# Antibody mutations at the interface with a YkgJ family protein

The target is a YkgJ family cysteine cluster protein from a Spirochaetota bacterium.

Target sequence: MIYHNGLNFECQKCGNCCSGIPGYVYLTIDEIKNIARYLGIKPDDFIKKYTLKVIINGEPRLSLIETQNFDCIFYSKNKGCEIYPVRPYQCRSFPFWPANLENHEAWIKVSRLCPGVNRGRYYSAEEIREILLKQPDYNMNYFR

Starting antibody Fv, numbered sequentially along each chain: VH: QVQLQQSDAELVKPGASVKISCKASGYTFTYSLMHWAKQKPEQGLEWIGYIWASDGETKYNEKFKGKATLTADKSSSTAYMQLNSLTSEDSAVYFCKRFAWFHWGQGTTLTVSS VL: DIQMTQSPASLSVSVGETVTITCRASENIDDYLAWYQQKQGKSPQLLVYAADKLEDGVPSRFSGSGSGTQYSLKINSLQSEDFGSYYCQHDDYGTITFGGGTRLEIK

The two are predicted to dock like this:
């Protein structure tokens, strides 16, 4: 594990994770309900207006749509994330994702995108493991 | 830096129509819900309706159906509210606002006077 | 639909006092309620959302509370910049109802 001795991270408020780069932001049904309540819209309208269905490893998931510039639709340069209090777990747990921690080269790639990687607060291997264990199951087949 | 810039104050005669604009900047207009509200002196705030900029879907307070028409132009990032058959009861400050919690425009004062 | 009754309509208080403004809903609104401050000639500014969540940048002397049909905004240790009008707002999934407002005057 590349995080055997822990890793350092501290958000530099740069906005790179929310702007300019294609990527999925996966959502659970509970996250959809929380965001919709925060915005003052129905969950069904949130799904209709702001999500698309994607198939990942044969499993259906809902993801946020992106702008044509590949920015998160809730990103504003002036305020950052406009749904910050209710942002998805994927956003709260960045950069500690399975794919980013797969090997040293994956971690180097994320460090090129995010200036906060390898800086600031120390995260122990145990802390990182707990963040990974809390990752939701995004499979829509379990939305019952 | 998020701003909702509304059009200037209007003085109009009874029976006329007016179109108030709300130009958005600092966020992605297409993916937002825009509300409109009316404020008369000493009467408080009333909700008029909303529009989804993405597809033009609207909802109106029943009180304002037939009075107000909401539209949006994605290419100019501008929402519009048209008020028809104006009477003195339509004299008020009108606000646009983004989603339930977010930003308000500065307001547009409408005076209907003969 | 849902009516929001806000009280008091106006209030005169001194700097340093504690103020409570209330909103009563005609039915349970499940904490779908916000509080705004409006300075004369300006647009409303968000203070509290979801009944008790303080907006970023709002001083901690402001707090929201309540549940069901009964909600309150409290201002501890009132400051001179706190005068103006206050509104509650209910949001029923995109449809909005405002309280009648409270004018807060500081002596």
């Amino acid at each position: 594990m590349i995080y055997h001795n822990g890793l350092n991270f501290e958000c530099q408020k740069c906005g790179n994770c929310c702007s300019g780069i294609p990527g999925y932001v996966y959502l659970t049904i509970d996250e959809i309900k929380n965001i919709a309540r925060y915005l003052g819209i129905k969950p069904d309208d949130f799904i209709k207006k702001y999500t698309l269905k994607v198939i990942i490893n044969g499993e259906p998931r809902l993801s946020l749509i992106e702008t044509q510039n590949f920015d998160c639709i809730f990103y504003s340069k002036n305020k950052g994330c406009e749904i910050y209090p209710v942002r998805p777990y994927q956003c709260r747990s960045f950069p500690f994702w399975p794919a980013n921690l797969e090997n040293h080269e994956a971690w180097i790639k994320v460090s090129r995108l995010c200036p906060g990687v390898n800086r600031g607060r120390y995260y122990s291997a145990e802390e990182i493991r707990e963040i990974l264990l809390k990752q939701p199951d995004y499979n829509m087949n379990y939305f019952r | 830096q998020v701003q909702l810039q509304q059009s200037d104050a209007e003085l109009v005669k009874p029976g006329a129509s007016v179109k108030i604009s709300c130009k958005a900047s600092g966020y992605t207009f297409t993916y937002s819900l825009m509300h409109w509200a009316k404020q008369k002196p000493e009467q408080g705030l009333e909700w008029i309706g909303y529009i989804w900029a993405s597809d033009g879907e609207t909802k109106y307070n029943e009180k304002f159906k037939g009075k107000a028409t909401l539209t949006a132009d994605k290419s100019s990032s501008t929402a519009y509210m048209q008020l028809n058959s104006l009477t003195s009861e339509d004299s008020a400050v009108y606000f646009c606002k983004r989603f339930a919690w977010f930003h308000w425009g500065q307001g547009t004062t409408l005076t209907v006077s003969s | 639909d849902i009516q929001m009754t806000q009280s008091p309509a106006s209030l005169s208080v001194s700097v340093g006092e504690t103020v409570t403004i209330t909103c009563r809903a005609s039915e349970n609104i499940d904490d779908y309620l916000a509080w705004y401050q409006q300075k004369q000639g300006k647009s409303p500014q968000l203070l509290v959302y979801a009944a008790d969540k303080l907006e970023d940048g709002v001083p901690s002397r402001f707090s929201g509370s309540g549940s069901g049909t009964q909600y309150s905004l409290k201002i501890n240790s009132l400051q001179s910049e706190d005068f103006g009008s206050y509104y509650c707002q209910h949001d029923d999934y995109g449809t909005i109802t405002f309280g009648g407002g409270t004018r807060l005057e500081i002596k």

All structures and binding effects described here are computed, not measured.

## 1. Light positions 31 and 32

With light Asp31→Ser + Tyr32→Leu, predicted binding is stronger, and the variant becomes the working design. In CDR-L1, Ser31 still only grazes target Arg37, while Leu32 packs against it as tyrosine did. Light Asp30 gains a salt bridge to that arginine, and heavy Tyr31 gains packing on target Tyr50. These indirect gains may explain the result.

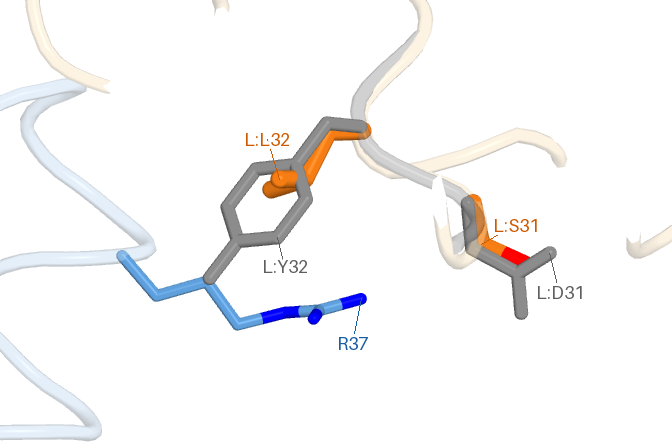
Light Asp31→Ser + Tyr32→Leu beside target Arg37, with old side chains gray, new ones orange and target residues blue. Dashes in these pictures mark polar contacts in a single prediction; only those that persist from model to model count as bonds in the text.

## 2. Heavy position 28 and light position 32

Heavy Thr28→Asn + light Leu32→Trp outperforms the working design in silico and replaces it. Asn28 in CDR-H1 remains peripheral, brushing target Thr67 and now Ile73. Trp32 extends leucine's packing from target Arg37 to Tyr38. Its broad ring plausibly suits both, although the step does not isolate it. The light Asp30 salt bridge and heavy Tyr31's packing on target Thr67 are lost.

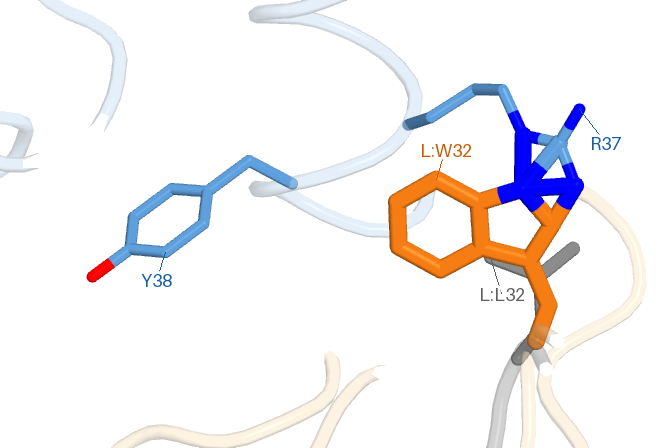
Light Leu32→Trp with target Arg37 and Tyr38.

## 3. Heavy positions 31 and 99

Heavy Tyr31→Leu + Phe99→His is predicted to destabilize the complex greatly and is discarded. Tyr31 hydrogen-bonds through its backbone to target Tyr50 and packs on Tyr50, Ile65 and Ile73; leucine packs only on Tyr50 and Phe74. In CDR-H3, histidine gives up phenylalanine's contact with target Ile41 but hydrogen-bonds to the backbone of Arg37, Tyr38 and Gly40. The pose shifts and established bonds break, including heavy Glu57's salt bridge to target Lys49, apparently outweighing the new ones.

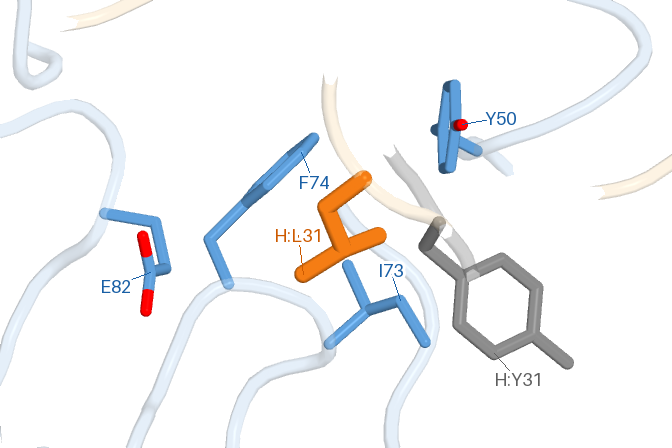
Heavy Tyr31→Leu near target Tyr50, Ile73 and Phe74, with the old binder laid onto the new pose.

## 4. Light position 29

Light Ile29→Tyr is predicted to stabilize the complex and is carried forward. Isoleucine only brushes target Arg37, and tyrosine makes no steady target contact, so direct interactions do not explain the gain. An effect on the shape of CDR-L1 is possible.

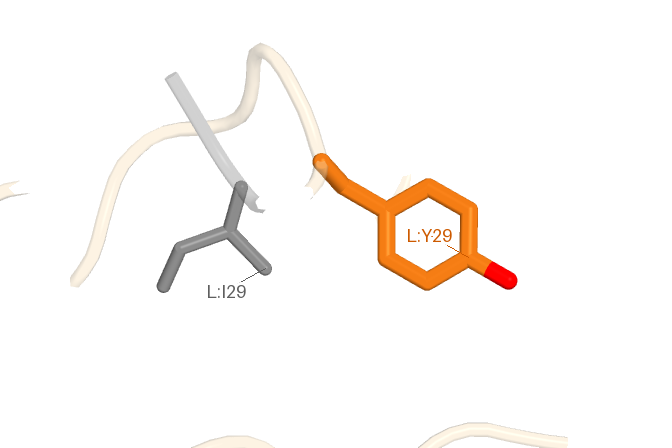
Light Ile29→Tyr, with no target residue close enough to be drawn.

## 5. Heavy position 100 and light position 93

Predicted binding is much weaker with heavy Ala100→Gly + light Tyr93→Phe, which is set aside. In the working design, Ala100 forms a backbone hydrogen bond with target Leu39, and Tyr93 in CDR-L3 packs on target Arg37, Ile41, Lys42 and Pro43. The variant cannot be placed reliably, so either glycine's flexibility or the missing hydroxyl could be responsible.

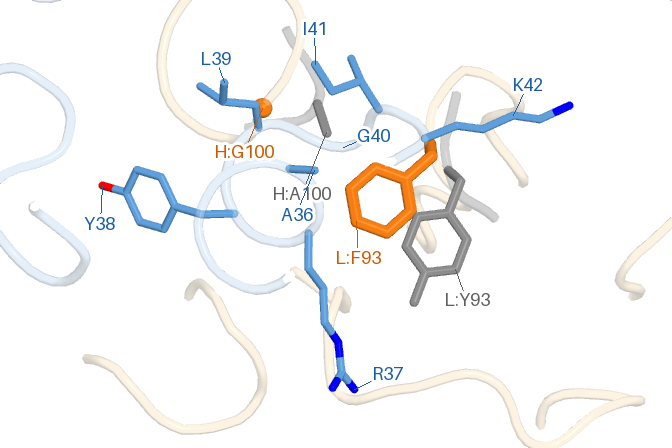
Heavy Ala100→Gly + light Tyr93→Phe near target Arg37 to Lys42, laid onto the earlier pose.

## 6. Light position 93

Light Tyr93→Leu underperforms by a wide margin in silico and is dropped. Of tyrosine's partners, leucine retains only target Lys42. The backbone bond from light Gly94 to target Gly40 also disappears, as does heavy Gly26's bond to target Ser76. Tyrosine's reach appears to help seat the whole antibody.

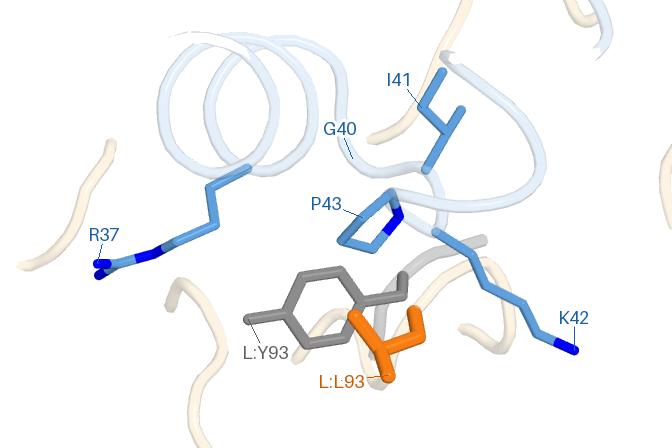
Light Tyr93→Leu with target Arg37, Ile41, Lys42 and Pro43.

## 7. Heavy position 99 and light position 91

Heavy Phe99→Trp + light Asp91→His sharply reduces predicted binding and is not kept. Tryptophan adds target Ile41 and Tyr50 to the existing Leu39 contact. Histidine keeps aspartate's packing on target Gly40 and adds packing and a hydrogen bond to the Arg37 backbone. However, heavy Phe102 loses target Leu39 and light Tyr93 loses target Pro43, suggesting that the extra bulk displaces neighbors.

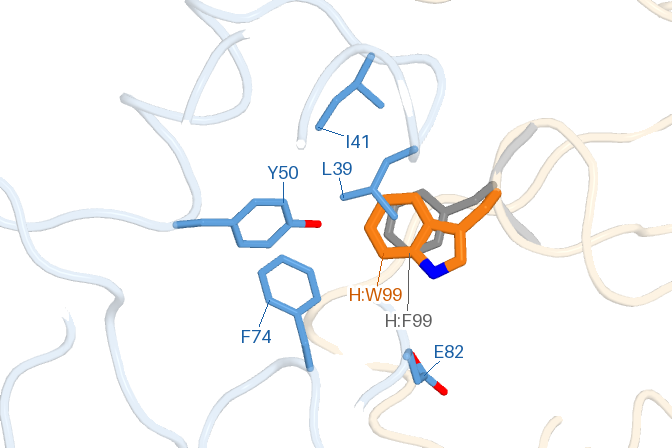
Heavy Phe99→Trp with target Leu39, Ile41 and Tyr50.

## 8. Heavy positions 99 and 101

Heavy Phe99→Trp + Trp101→Tyr is predicted to bind far more weakly, and the working design stands. Phe99 packs on target Leu39 and Trp101 donates a hydrogen bond to the target Tyr38 backbone, but the variant yields no dependable pose. Tyrosine may misplace that donor, though Trp99, shared with step 7, is also suspect.

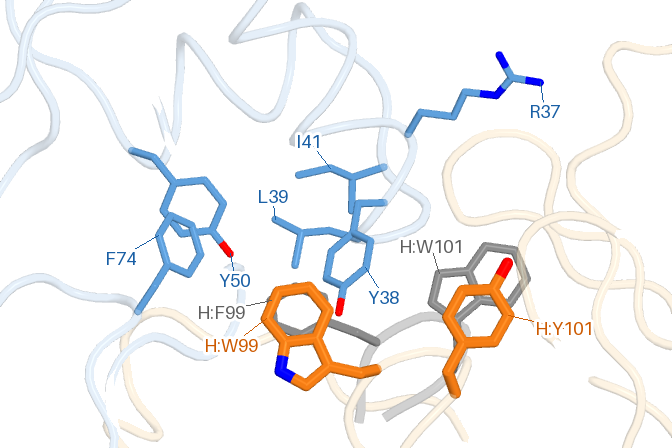
Heavy Phe99→Trp + Trp101→Tyr near target Tyr38 and Leu39, laid onto the earlier pose.

## 9. Light position 94

Light Gly94→Arg is predicted to destabilize the complex severely and is rejected. Arginine forms a salt bridge with target Asp45 but packs against the like-charged Lys42, and glycine's backbone bond to target Gly40 is lost. Close backbone approach seems more valuable here than an added ion pair.

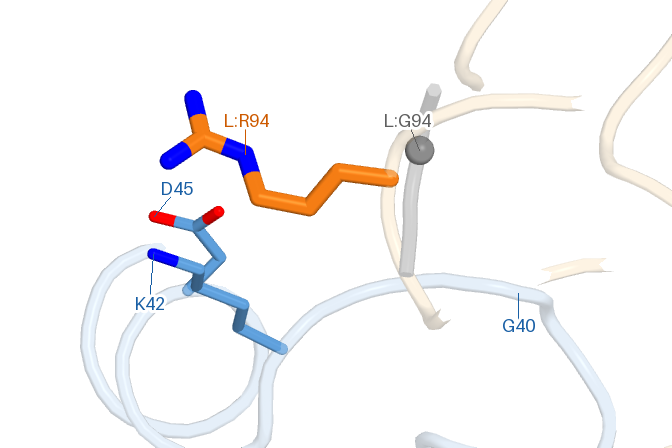
Light Gly94→Arg with target Gly40, Lys42 and Asp45.

## 10. Heavy positions 28 and 31

For heavy Asn28→Asp + Tyr31→Thr, predicted binding is reduced, and neither mutation is retained. Asp28 stays marginal, near target Thr67. Thr31 preserves the backbone bond to target Tyr50 and the packing on Ile73, but no longer packs on Tyr50 or Ile65, probably because it is too short. Heavy Gly26 also loses its bond to target Ser76.

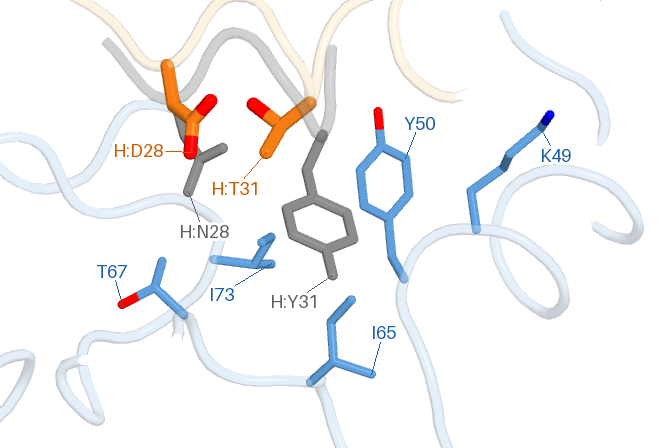
Heavy Asn28→Asp + Tyr31→Thr with target Tyr50, Ile65, Thr67 and Ile73.

## 11. Heavy positions 26 and 54

Heavy Gly26→Asn + Ser54→Trp greatly underperforms in silico and is discarded. Asn26 keeps the backbone bond to target Ser76 and adds packing on Asn78. In CDR-H2, Trp54 packs on target Lys49, which serine only grazes. These added contacts do not account for the decline.

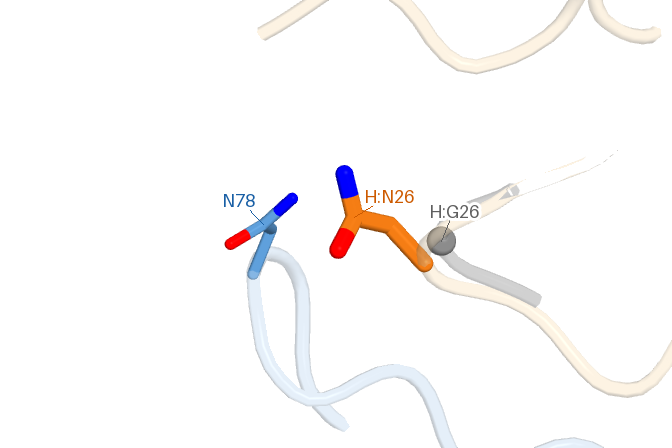
Heavy Gly26→Asn beside target Asn78.

## 12. Heavy position 27

Heavy Tyr27→Ala leaves predicted binding essentially unchanged, so the working design keeps tyrosine. Both residues lie only loosely against target Glu82, while heavy Trp52 gains packing on target Asp45. This ring appears to contribute little to the interface.

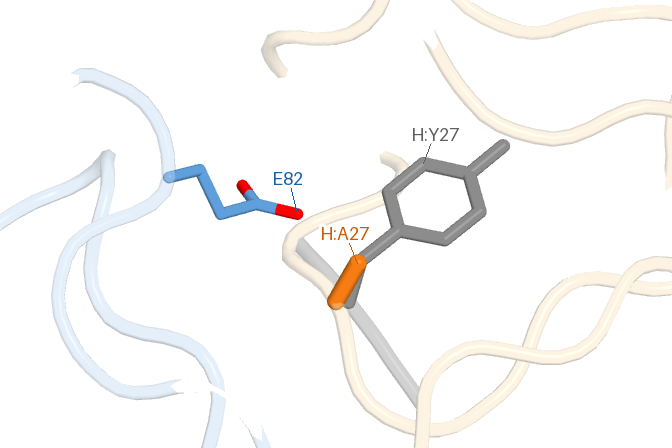
Heavy Tyr27→Ala beside target Glu82.

## 13. Heavy position 31 and light position 30

With heavy Tyr31→Asn + light Asp30→Leu, predicted binding is far weaker, and the pair is dropped. Like threonine, Asn31 keeps the backbone bond but packs only on target Ile73. Leu30 has no steady target contact, forfeiting the salt bridge to target Arg37 that Asp30 has regained in the working design. Both losses may contribute.

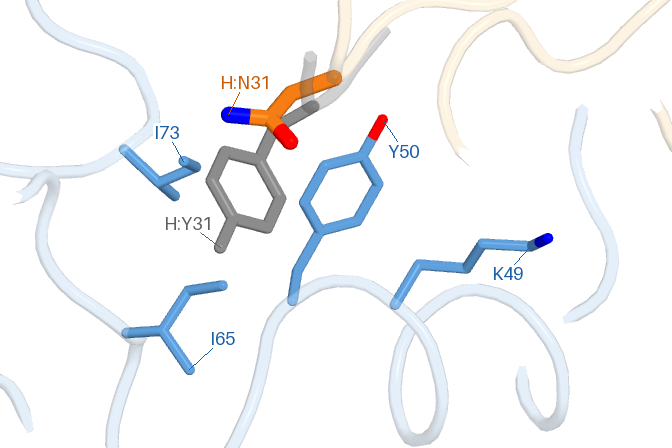
Heavy Tyr31→Asn with target Tyr50, Ile65 and Ile73.

## 14. Light position 31

Light Ser31→Arg is predicted to bind much more weakly and is not adopted. Serine makes only glancing contact with target Arg37, yet the variant has no reliable pose. A long, positive side chain could crowd or repel that arginine.

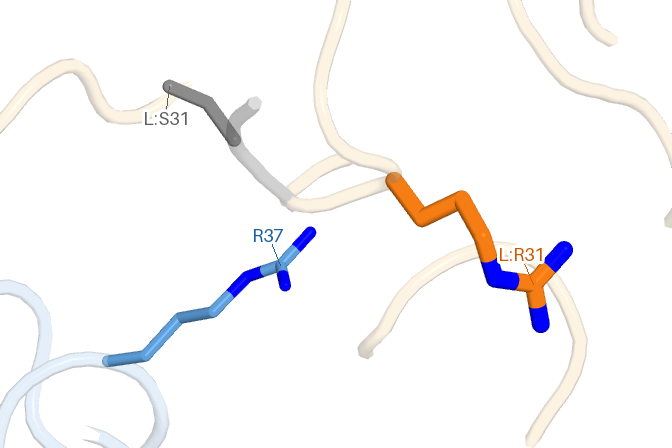
Light Ser31→Arg near target Arg37, laid onto the earlier pose.

## 15. Heavy position 55 and light position 49

Heavy Asp55→Trp + light Tyr49→Phe is predicted to destabilize the complex and is set aside. Trp55 replaces a salt bridge to target Lys49 with packing. In the framework, Phe49 keeps the contact with target Tyr38 and adds Pro85. The lost charge pairing is the likelier cost, though it is not tested alone.

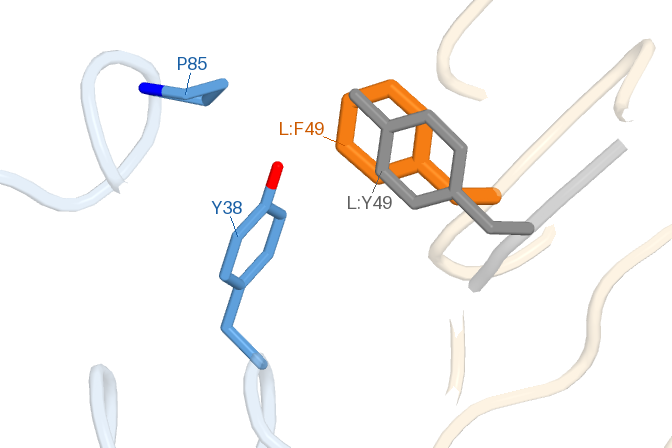
Light Tyr49→Phe with target Tyr38 and Pro85.

## 16. Light positions 31 and 93

Light Ser31→Met + Tyr93→Ile strongly reduces predicted binding and is not kept. No trustworthy pose emerges. Methionine again lengthens the side chain beside target Arg37, and isoleucine removes the ring spanning target Arg37 to Pro43. Steps 6 and 14 suggest that either could be harmful.

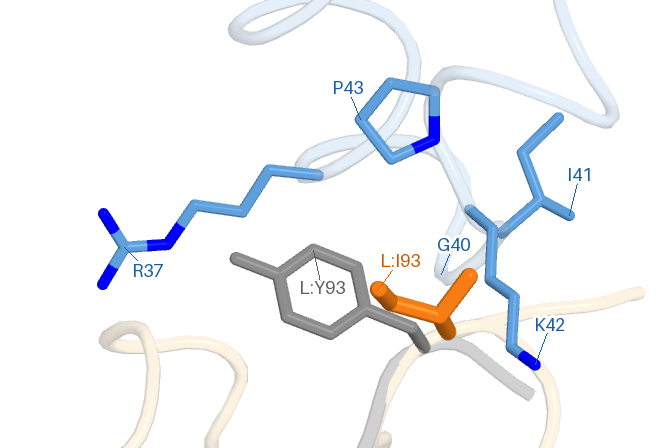
Light Tyr93→Ile near target Arg37, Ile41, Lys42 and Pro43, laid onto the earlier pose.

## What the predictions favor

The best design comes from step 4 and carries heavy Thr28→Asn with light Ile29→Tyr + Asp31→Ser + Tyr32→Trp. It is predicted to bind far more tightly than the starting antibody, with moderate confidence in the modelled interface.

Final sequence: VH: QVQLQQSDAELVKPGASVKISCKASGYNFTYSLMHWAKQKPEQGLEWIGYIWASDGETKYNEKFKGKATLTADKSSSTAYMQLNSLTSEDSAVYFCKRFAWFHWGQGTTLTVSS VL: DIQMTQSPASLSVSVGETVTITCRASENYDSWLAWYQQKQGKSPQLLVYAADKLEDGVPSRFSGSGSGTQYSLKINSLQSEDFGSYYCQHDDYGTITFGGGTRLEIK

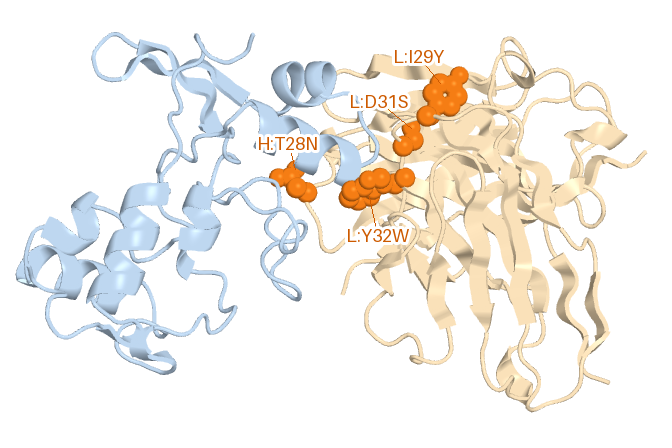
The final complex, with the target pale blue, the binder pale orange and side chains that differ from the start as orange spheres.

The predictions favor aromatic packing around target Arg37 to Pro43, where a helix turns into a short loop. Light Trp32, Tyr49 and Tyr93 and heavy Phe99 and Phe102 provide it, while heavy Trp101, heavy Ala100 and light Gly94 hydrogen-bond to the target backbone. Heavy Tyr31 and Trp52 cover the hydrophobic patch around target Tyr50. Of these positions, single mutations directly support tyrosine at light 93 and glycine at light 94.

Complementary charges surround this core: light Asp30 pairs with target Arg37, heavy Asp55 and Glu57 with target Lys49, and heavy Arg98 with target Glu82. Heavy Tyr27 appears dispensable.

The predictions disfavor long side chains at light 31, arginine at light 94, and variants that shrink heavy Tyr31 or light Tyr93 or replace heavy Phe99. Trading salt bridges or established backbone bonds for extra packing is also best avoided.